The starting design is a 126-residue nanobody modelled against a glycerophosphodiester phosphodiesterase from Gammaproteobacteria. All structures and binding changes described here come from computational prediction, not measurement.

Target sequence: MKTYLKYDGLEVLAHRGGAEEAAENTLESFEYSISLGCKFIETDVQVSSDGIPYIFHDDDLKRICGISKKFDSLSSQDIDKISIFDGHKIPRLNDVLEVFPDTKFQIDFKTDEVVQPALDVISRSKASERVCIASFNSKRLQGVRESHPNLCISMGPNEVYKTLAASFNLYKKNISGDCLQIPMSYYGIRVVTQRFVNFLKSKGLKVMVWTINDVKTFKFLIDLNVDGIITDKPKLLFETLKKSKDTF

Starting nanobody: QVQLQESGGGLVAAGGSLRLSCAASGNISGIFFMGWYRQAPGKERELVASILRRGNTKYADSVKGRFTISRDNAKNTVYLAMASLKPEDTAVYYCAAADLNGITSFLRGNGANAYWGQGTQVTVSS

Folding the sequences together gives this model.
Amino acid sequence: MKTYLKYDGLEVLAHRGGAEEAAENTLESFEYSISLGCKFIETDVQVSSDGIPYIFHDDDLKRICGISKKFDSLSSQDIDKISIFDGHKIPRLNDVLEVFPDTKFQIDFKTDEVVQPALDVISRSKASERVCIASFNSKRLQGVRESHPNLCISMGPNEVYKTLAASFNLYKKNISGDCLQIPMSYYGIRVVTQRFVNFLKSKGLKVMVWTINDVKTFKFLIDLNVDGIITDKPKLLFETLKKSKDTF
Amino acid sequence: QVQLQESGGGLVAAGGSLRLSCAASGNISGIFFMGWYRQAPGKERELVASILRRGNTKYADSVKGRFTISRDNAKNTVYLAMASLKPEDTAVYYCAAADLNGITSFLRGNGANAYWGQGTQVTVSS
């Protein structure tokens, strides 16, 4: 089992640093979530035109910055001048890994172009044992698995589908990926069930569920004994976990 | 405009202990990062320890387990407790601070939006 996954119980993963409780994908939101007790931050990387990886979700700068340009059309010099959320900066990946050296990061690689620059930063920062790589692109993840077999790399959509089929004895080949990071449902079909969670545990696979922001679903997932909940509301989830312990 | 005042330096025998203090004053509401750097004669200034607004810490490998940084936000003061001191710890120790805008410049070494104290001498005799 990869070092990133060596923990017991359910962990709280702050989605973009807890985006409903602090400014999305900022140093402040990461510190906020860590101060609540989060050991894990979920975040996203994009790359500048000059090859510098930044903590940023969208392909363009419109929603966060009001700028109608693609993220990868701007140089690092230009990006560093941008102010977001009334006085915050778009962090460089290197800065985040240095500022928070004991925090584990689930990092979504948003493009093919960010892959090698981000991997280089992770290596130089000596962060390889505390990151997990995610992407919606299964081919991208397979390339990373081949070049970096010791890195924690979650399943892409194809691997998740194969794992679900395997849980019904409908797929028998080996499936790549160190863990699952999945929604409650795909296309209206519930995939996070007690049966599936039990199957994953029988295979030694950890599962984190995203993006969950309501107490009812928090309680459901706690009762299923999932390995992590990815949430925009880490404070609310910690409060829910505290009450769950009190009822026993 | 942030002013940083260090105190607590001095001469100590190897194996001994010291506690450095750094009091921040001025427009301090925006300070995100506080830390201690040191510079020995003929060497580059290096990070010793840092602490964020909410208490997250970082240490240089050479001081892990011997030094502890702490922060009292009510007093706007950062402390460096130094134990098991070695002659190699002899240096001028500088307090540094940065806001959210300054911390990225500071981490990259240019220091343009960071504040520095005047330094305090720590000498560890063998």
């Amino acid at each position: 089992m990869k070092t990133y996954l060596k923990y017991d119980g359910l962990e709280v993963l702050a989605h973009r640093g807890g985006a409903e409780e602090a400014a999305e994908n900022t140093l402040e939101s990461f510190e906020y979530s860590i101060s609540l007790g989060c050991k894990f931050i979920e975040t996203d990387v994009q790359v500048s035109s000059d090859g510098i990886p930044y903590i940023f979700h969208d392909d363009d700068l419109k929603r966060i910055c009001g700028i109608s340009k693609k993220f990868d059309s701007l140089s690092s010099q230009d990006i560093d001048k941008i102010s977001i959320f009334d006085g915050h900066k778009i962090p460089r990946l290197n800065d985040v890994l240095e500022v928070f050296p004991d925090t584990k990061f689930q990092i979504d690689f948003k493009t093919d172009e960010v892959v090698q620059p981000a991997l280089d930063v992770i290596s130089r920062s000596k962060a390889s044992e505390r990151v997990c790589i995610a992407s919606f692109n299964s081919k991208r993840l397979q390339g990373v698995r081949e070049s970096h077999p010791n890195l924690c790399i979650s399943m892409g959509p194809n691997e998740v589908y194969k794992t679900l089929a395997a849980s019904f004895n409908l797929y028998k080949k080996n499936i790549s990926g160190d863990c699952l990071q999945i929604p409650m449902s795909y296309y209206g079909i519930r995939v996070v069930t007690q049966r599936f969670v039990n199957f994953l545990k029988s295979k030694g696979l950890k599962v984190m569920v995203w993006t969950i922001n309501d107490v009812k679903t928090f309680k459901f997932l706690i009762d299923l004994n999932v390995d992590g909940i990815i949430t925009d509301k880490p404070k609310l989830l910690f409060e829910t976990l505290k009450k769950s312990k009190d009822t026993f | 405009q942030v002013q940083l005042q260090e105190s607590g330096g001095g001469l100590v025998a190897a194996g001994g202990s010291l506690r450095l203090s750094c009091a921040a004053s001025g427009n301090i509401s925006g300070i995100f990062f506080m830390g201690w750097y040191r510079q020995a004669p003929g060497k580059e200034r290096e990070l010793v320890a840092s602490i964020l607004r909410r208490g997250n810490t970082k240490y240089a490998d050479s001081v892990k387990g011997r030094f502890t940084i702490s922060r009292d936000n009510a007093k706007n003061t950062v402390y460096l407790a130094m134990a098991s001191l070695k002659p190699e710890d002899t240096a001028v120790y500088y307090c540094a601070a940065a806001d959210l805008n300054g911390i990225t410049s500071f981490l990259r070494g240019n220091g343009a939006n960071a504040y520095w104290g005047q330094g305090t001498q720590v000498t560890v005799s063998s």

Residues are numbered sequentially along each chain, without an antibody numbering scheme. The binder's CDR2 lies against a target helix: Leu52 packs on Glu31 and nearby Val99 and Phe100, while Arg54 forms a salt bridge with Glu28. Both Arg53 and Arg54 make backbone hydrogen bonds to the target's Glu31. The binder's Phe32, in CDR1, touches Leu27 and Glu31, and CDR3 reaches the target's His88, Lys89 and Asp95.

Each new design is made from, and compared with, the best so far, called the incumbent. Substitutions always refer to the binder.

## Design 1

With Arg53Tyr, Arg54Lys and Lys58Pro in CDR2, the design is predicted to bind far worse. No reliable pose emerges. The original residues supplied hydrogen bonds to the target's Glu31, a salt bridge with Glu28 and packing on Pro101. Proline also restricts the backbone, but no single substitution can be blamed.

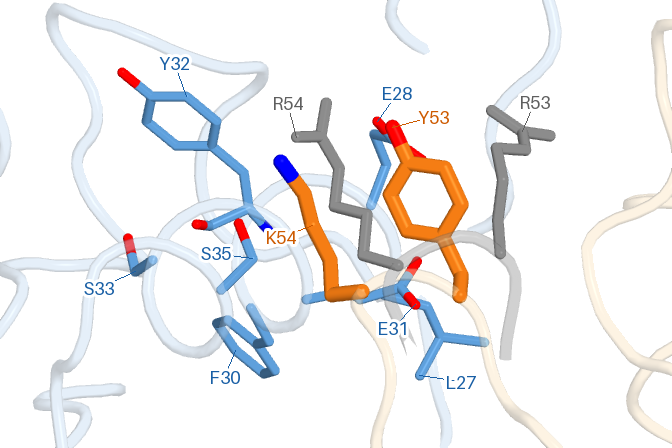
Arg54Lys and Arg53Tyr overlaid on the earlier pose near target Glu28, Glu31 and Tyr32, with old side chains gray, new ones orange and target residues blue. Dashes in these pictures mark polar contacts in a single prediction; the text goes by what most predictions agree on, which may be fewer bonds.

## Design 2

Arg54Thr and Thr57Tyr send computed binding sharply down. Again the complex cannot be placed with confidence. Threonine lacks arginine's reach toward the target's Glu28, and tyrosine adds bulk where Thr57 only grazed Pro101 and Asp102; either could matter.

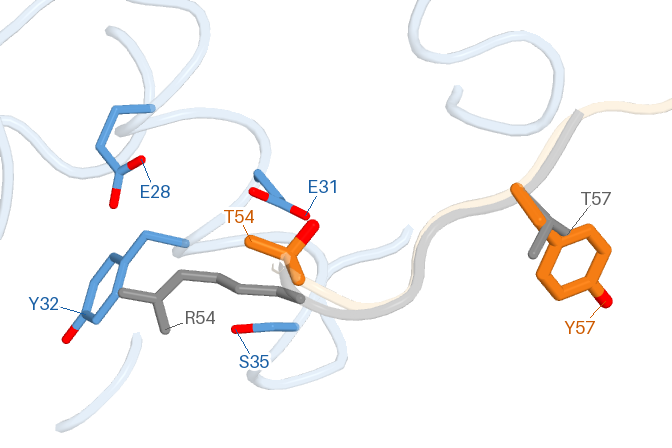
Arg54Thr and Thr57Tyr overlaid on the earlier pose, with target Glu28, Glu31, Tyr32 and Ser35.

## Design 3

The predicted effect of Leu52Ser alone is strongly negative. Leucine packed on the target's Glu31, Val99 and Phe100, whereas the serine variant has no dependable pose. A small polar side chain probably leaves this largely hydrophobic patch unfilled.

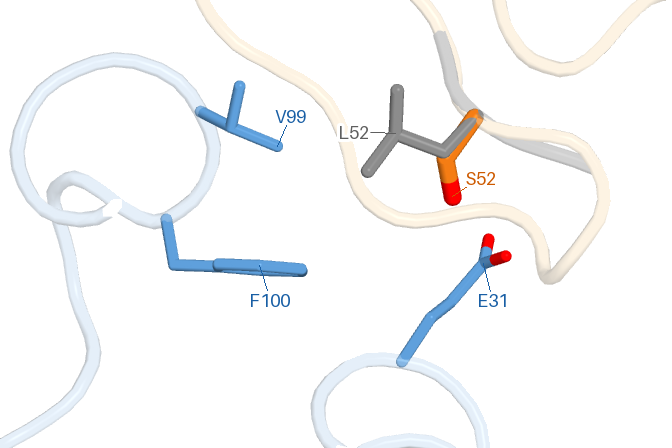
Leu52Ser overlaid on the earlier pose, with target Glu31, Val99 and Phe100.

## Design 4

With Asn56Val and Lys58Asn in CDR2 and Ile103Val in CDR3, the modelled interface improves. Asn56 hardly met the target, but valine packs on Glu31, Ile34 and Ser35. Position 58 still rests on the target's Pro101, and position 103 remains peripheral. The added nonpolar packing plausibly outweighs the loss of two contacts, binder Phe32 with Glu31 and binder Arg108 with Asp80, although no substitution is isolated. All three carry forward in the new incumbent.

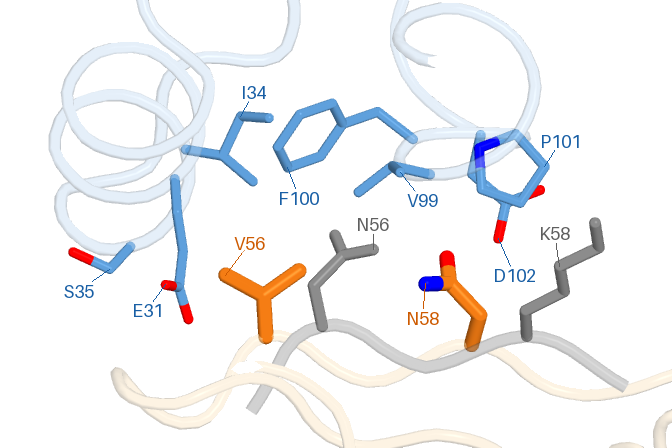
Asn56Val and Lys58Asn with target Glu31, Ile34, Ser35 and Pro101.

## Design 5

Combining Phe32Leu, Leu52Ile and Arg54Gln makes computed binding fall steeply. No trustworthy pose remains. The first two keep hydrophobic character but reshape side chains that packed on the target's Leu27, Glu31 and Phe100; the third removes the charge paired with Glu28. Their effects cannot be separated.

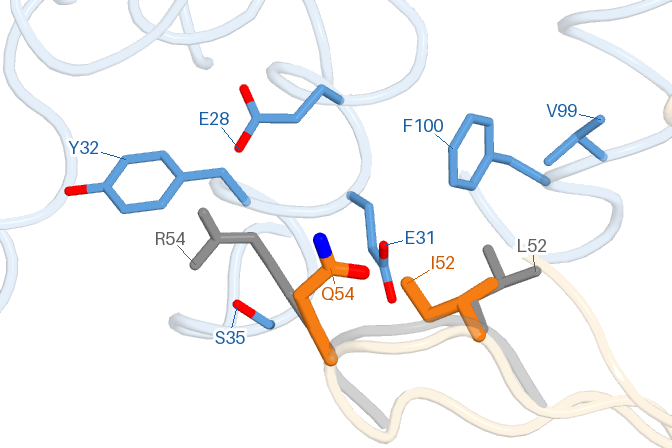
Arg54Gln and Leu52Ile overlaid on the earlier pose, with target Glu28, Glu31, Val99 and Phe100.

## Design 6

Leu52Arg is predicted to bind far worse. Arginine gives up leucine's packing on the target's Glu31 and Phe100 and hydrogen-bonds to the backbone of Glu98. The binder shifts, and its residues 53 and 54 lose their backbone hydrogen bonds to Glu31. Together with the serine result, this suggests that position 52 needs a well-fitting nonpolar side chain.

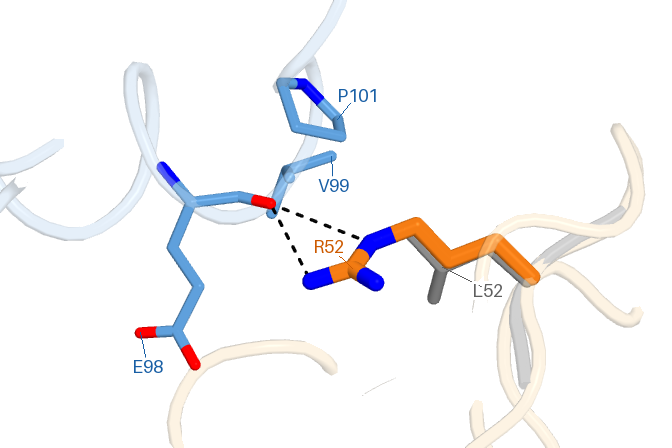
Leu52Arg with target Glu98, Val99 and Pro101, the old binder overlaid on the new pose.

## Design 7

Under Arg54His, the modelled interface deteriorates. Histidine keeps the backbone hydrogen bond to the target's Glu31 and the packing on Glu31 and Tyr32. The salt bridge to Glu28 becomes a hydrogen bond, while the binder's Arg53 takes over the charge pairing. With so much preserved, the contacts do not clearly explain the decline.

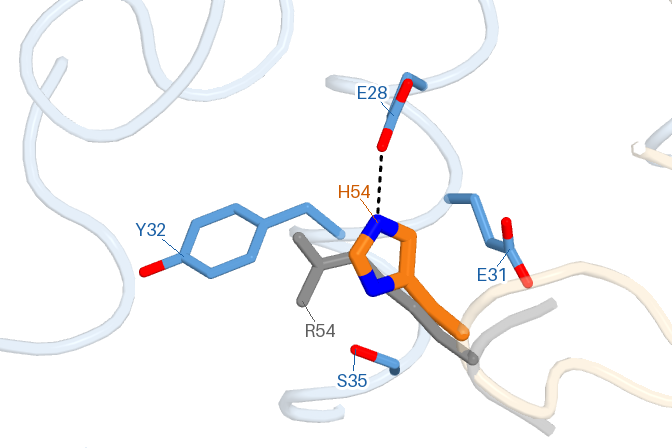
Arg54His with target Glu28, Glu31, Tyr32 and Ser35.

## Design 8

Phe32His, in CDR1, has a negative predicted effect. Packing on the target's Leu27 gives way to a hydrogen bond with Glu31. Polar groups must shed water to pair up, so the new bond may not repay the lost hydrophobic contact.

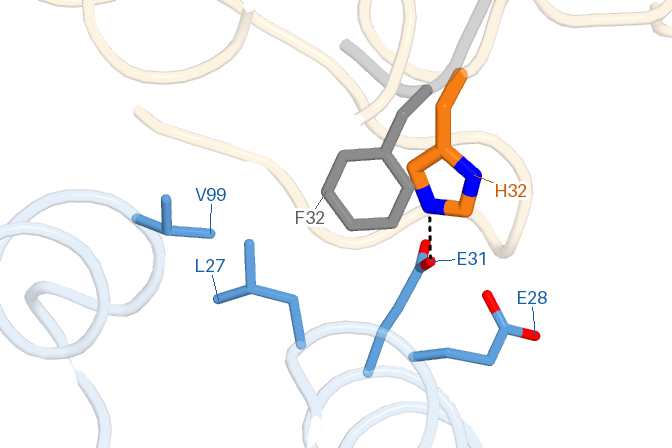
Phe32His with target Leu27, Glu28, Glu31 and Val99.

## Design 9

Computed binding goes up with Met34Arg in CDR1 and Leu107Tyr in CDR3. Leu107 packed on the target's Val99, and the broader tyrosine ring covers Glu98 as well, though the binder's Leu100 loses touch with His88. Binder position 34 makes no steady contact before or after. Tyrosine is thus the likelier contributor, but an indirect effect of arginine cannot be excluded. This design becomes the incumbent.

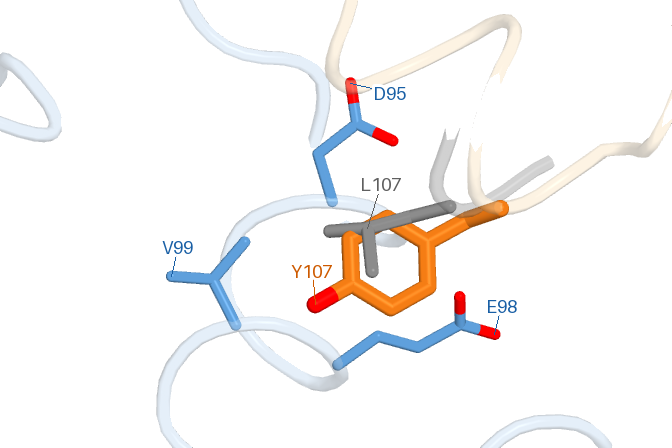
Leu107Tyr with target Asp95, Glu98 and Val99.

## Design 10

The pair Asn58Asp and Tyr107Pro is predicted to bind worse. In the incumbent, Asn58 hydrogen-bonds to the backbone of the target's Val99. Aspartate loses that bond and brings a negative charge near the target's Asp102, whose salt bridge with framework Lys64 disappears. Proline keeps contact with Glu98 but not Val99, so both substitutions may cost something.

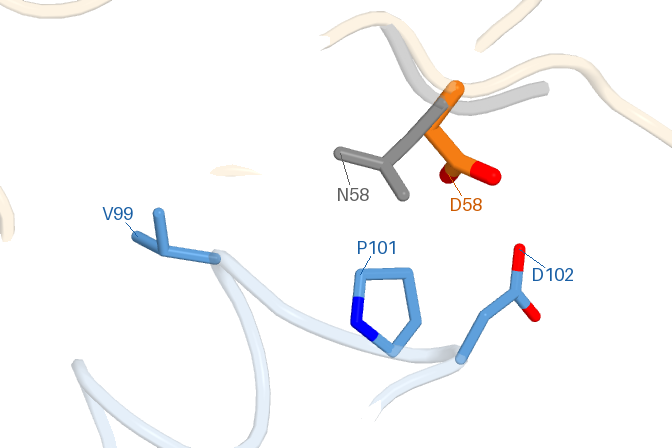
Asn58Asp with target Val99, Pro101 and Asp102.

## Design 11

Tyr107Lys lowers computed binding. The ring's packing on the target's Glu98 and Val99 is replaced by glancing contact with Asn94 and Glu98. Lysine forms no salt bridge despite the nearby acid, suggesting that covering this surface matters more than matching its charge.

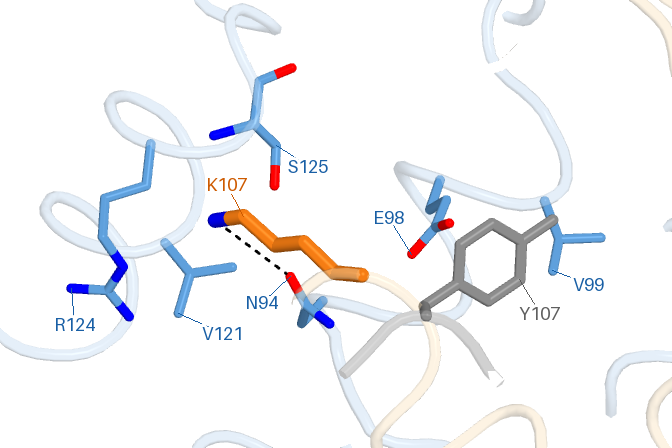
Tyr107Lys with target Asn94, Glu98 and Val99.

## Design 12

With Arg54Ser, Thr104Ile and Tyr107His, the modelled interface deteriorates badly. The binder moves: position 54 leaves the target's Glu31 for Glu98 and Pro101. Ile104 trades threonine's hydrogen bond to Asp95 for packing on Leu27 and Lys89, and His107 bonds to Asp95 instead of covering Glu98 and Val99. The new contacts apparently cannot replace CDR2's hold on Glu31.

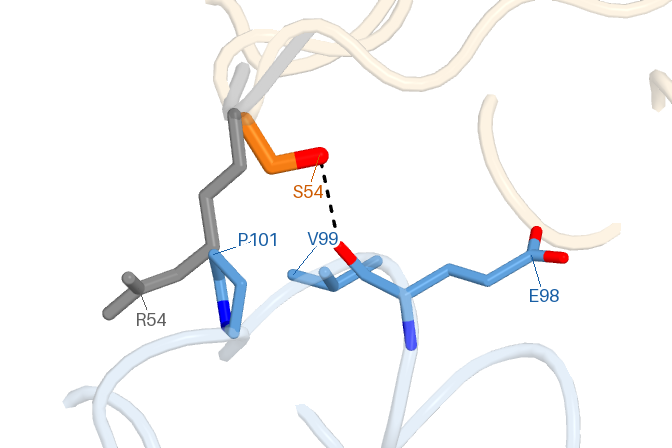
Arg54Ser with target Glu98, Val99 and Pro101, the old binder overlaid on the new pose.

## Design 13

For Leu52Tyr, Arg54Lys and Thr104Asp, the predicted effect is strongly negative. No convincing pose is found. Tyrosine may be too large where leucine fitted against the target's Glu31 and Phe100, and lysine may pack differently on the helix. Aspartate could repel the target's Asp95, threonine's former partner. These possibilities remain unresolved.

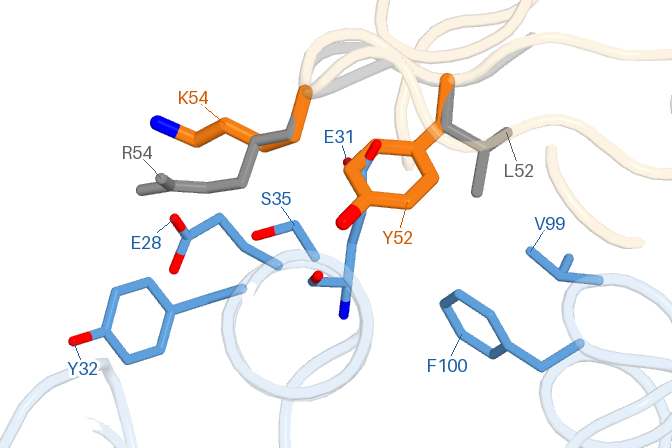
Leu52Tyr and Arg54Lys overlaid on the earlier pose, with target Glu31, Tyr32, Val99 and Phe100.

## Design 14

Arg54Leu is predicted to bind better, and becomes the incumbent. In the preceding incumbent, Arg54 no longer pairs with the target's Glu28. Leucine retains the backbone hydrogen bond to Glu31 and the packing on Glu31 and Tyr32, giving up only Ser35. It probably provides this packing without the cost of partly burying a polar group, which would also fit histidine's poorer showing.

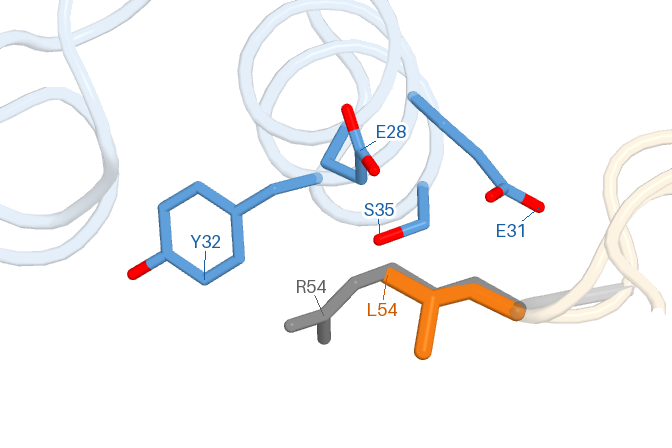
Arg54Leu with target Glu28, Glu31, Tyr32 and Ser35.

## Design 15

Gly55Ile together with Val103Ile drives computed binding far down. Ile55 keeps the backbone hydrogen bond to the target's Glu31 and adds contact with Ser35, while Ile103 reaches Val99 as well as Asp95. However, the binder's Leu54 loses Tyr32, Val56 loses Ser35, and Leu100 loses Leu27. The added bulk may displace neighbours, and replacing glycine may strain the CDR2 turn.

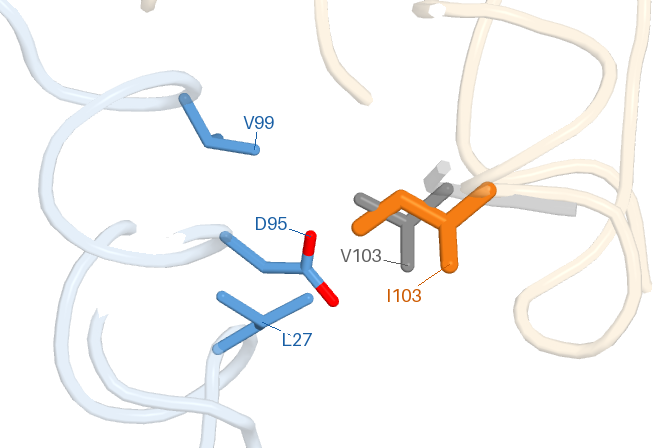
Val103Ile with target Leu27, Asp95 and Val99.

## Design 16

Carrying Asn58Asp and Tyr107Trp, the design is predicted to bind far worse. Tryptophan preserves packing on the target's Glu98 and Val99 and adds a hydrogen bond to Glu98, but the binder's Phe33 loses Val99. Aspartate again forfeits the bond to the Val99 backbone and sits near Asp102. Repulsion is a reasonable suspect, though Asn58Asp is never tested alone.

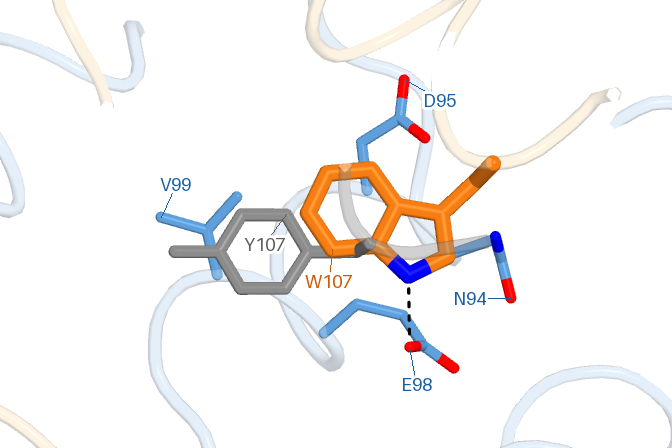
Tyr107Trp with target Asp95, Glu98 and Val99, the old binder overlaid on the new pose.

## What the target wants

Design 14 is the best overall, with a confidently modelled interface and far better predicted binding than the start. It carries Met34Arg, Arg54Leu, Asn56Val, Lys58Asn, Ile103Val and Leu107Tyr.

Final sequence: QVQLQESGGGLVAAGGSLRLSCAASGNISGIFFRGWYRQAPGKERELVASILRLGVTNYADSVKGRFTISRDNAKNTVYLAMASLKPEDTAVYYCAAADLNGVTSFYRGNGANAYWGQGTQVTVSS

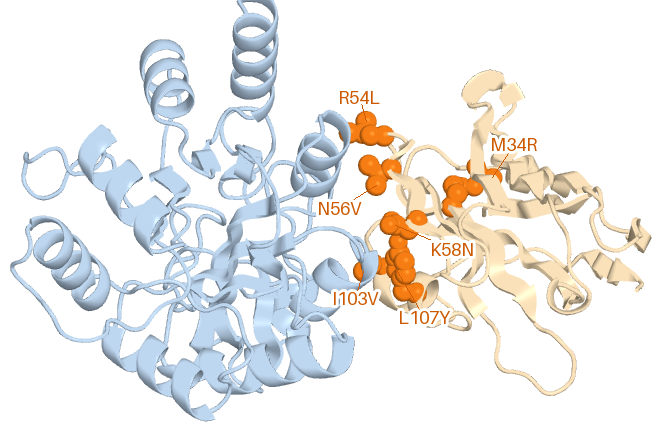
The final complex, with the target pale blue, the binder pale orange and side chains that differ from the start as orange spheres.

The predictions favor a CDR2 whose backbone at positions 53 to 55 hydrogen-bonds to the target's Glu31, flanked by nonpolar side chains. Leu52 covers the target's Val99 and Phe100, Leu54 lies on Tyr32, and Val56 meets Ile34 and Ser35. Around this core, they favor phenylalanine at binder position 32, a tyrosine ring at 107 over Glu98 and Val99, and neutral asparagine at 58 to bond with the Val99 backbone.

The clearest choices to avoid are serine or arginine at binder position 52, histidine at 32 or 54, and lysine at 107. Aspartate at 58 and added bulk at 55 and 103 are also suspect, though seen only in combinations. Although the site is rich in acidic residues, the modelled interface generally favors close nonpolar packing over additional positive side chains facing it.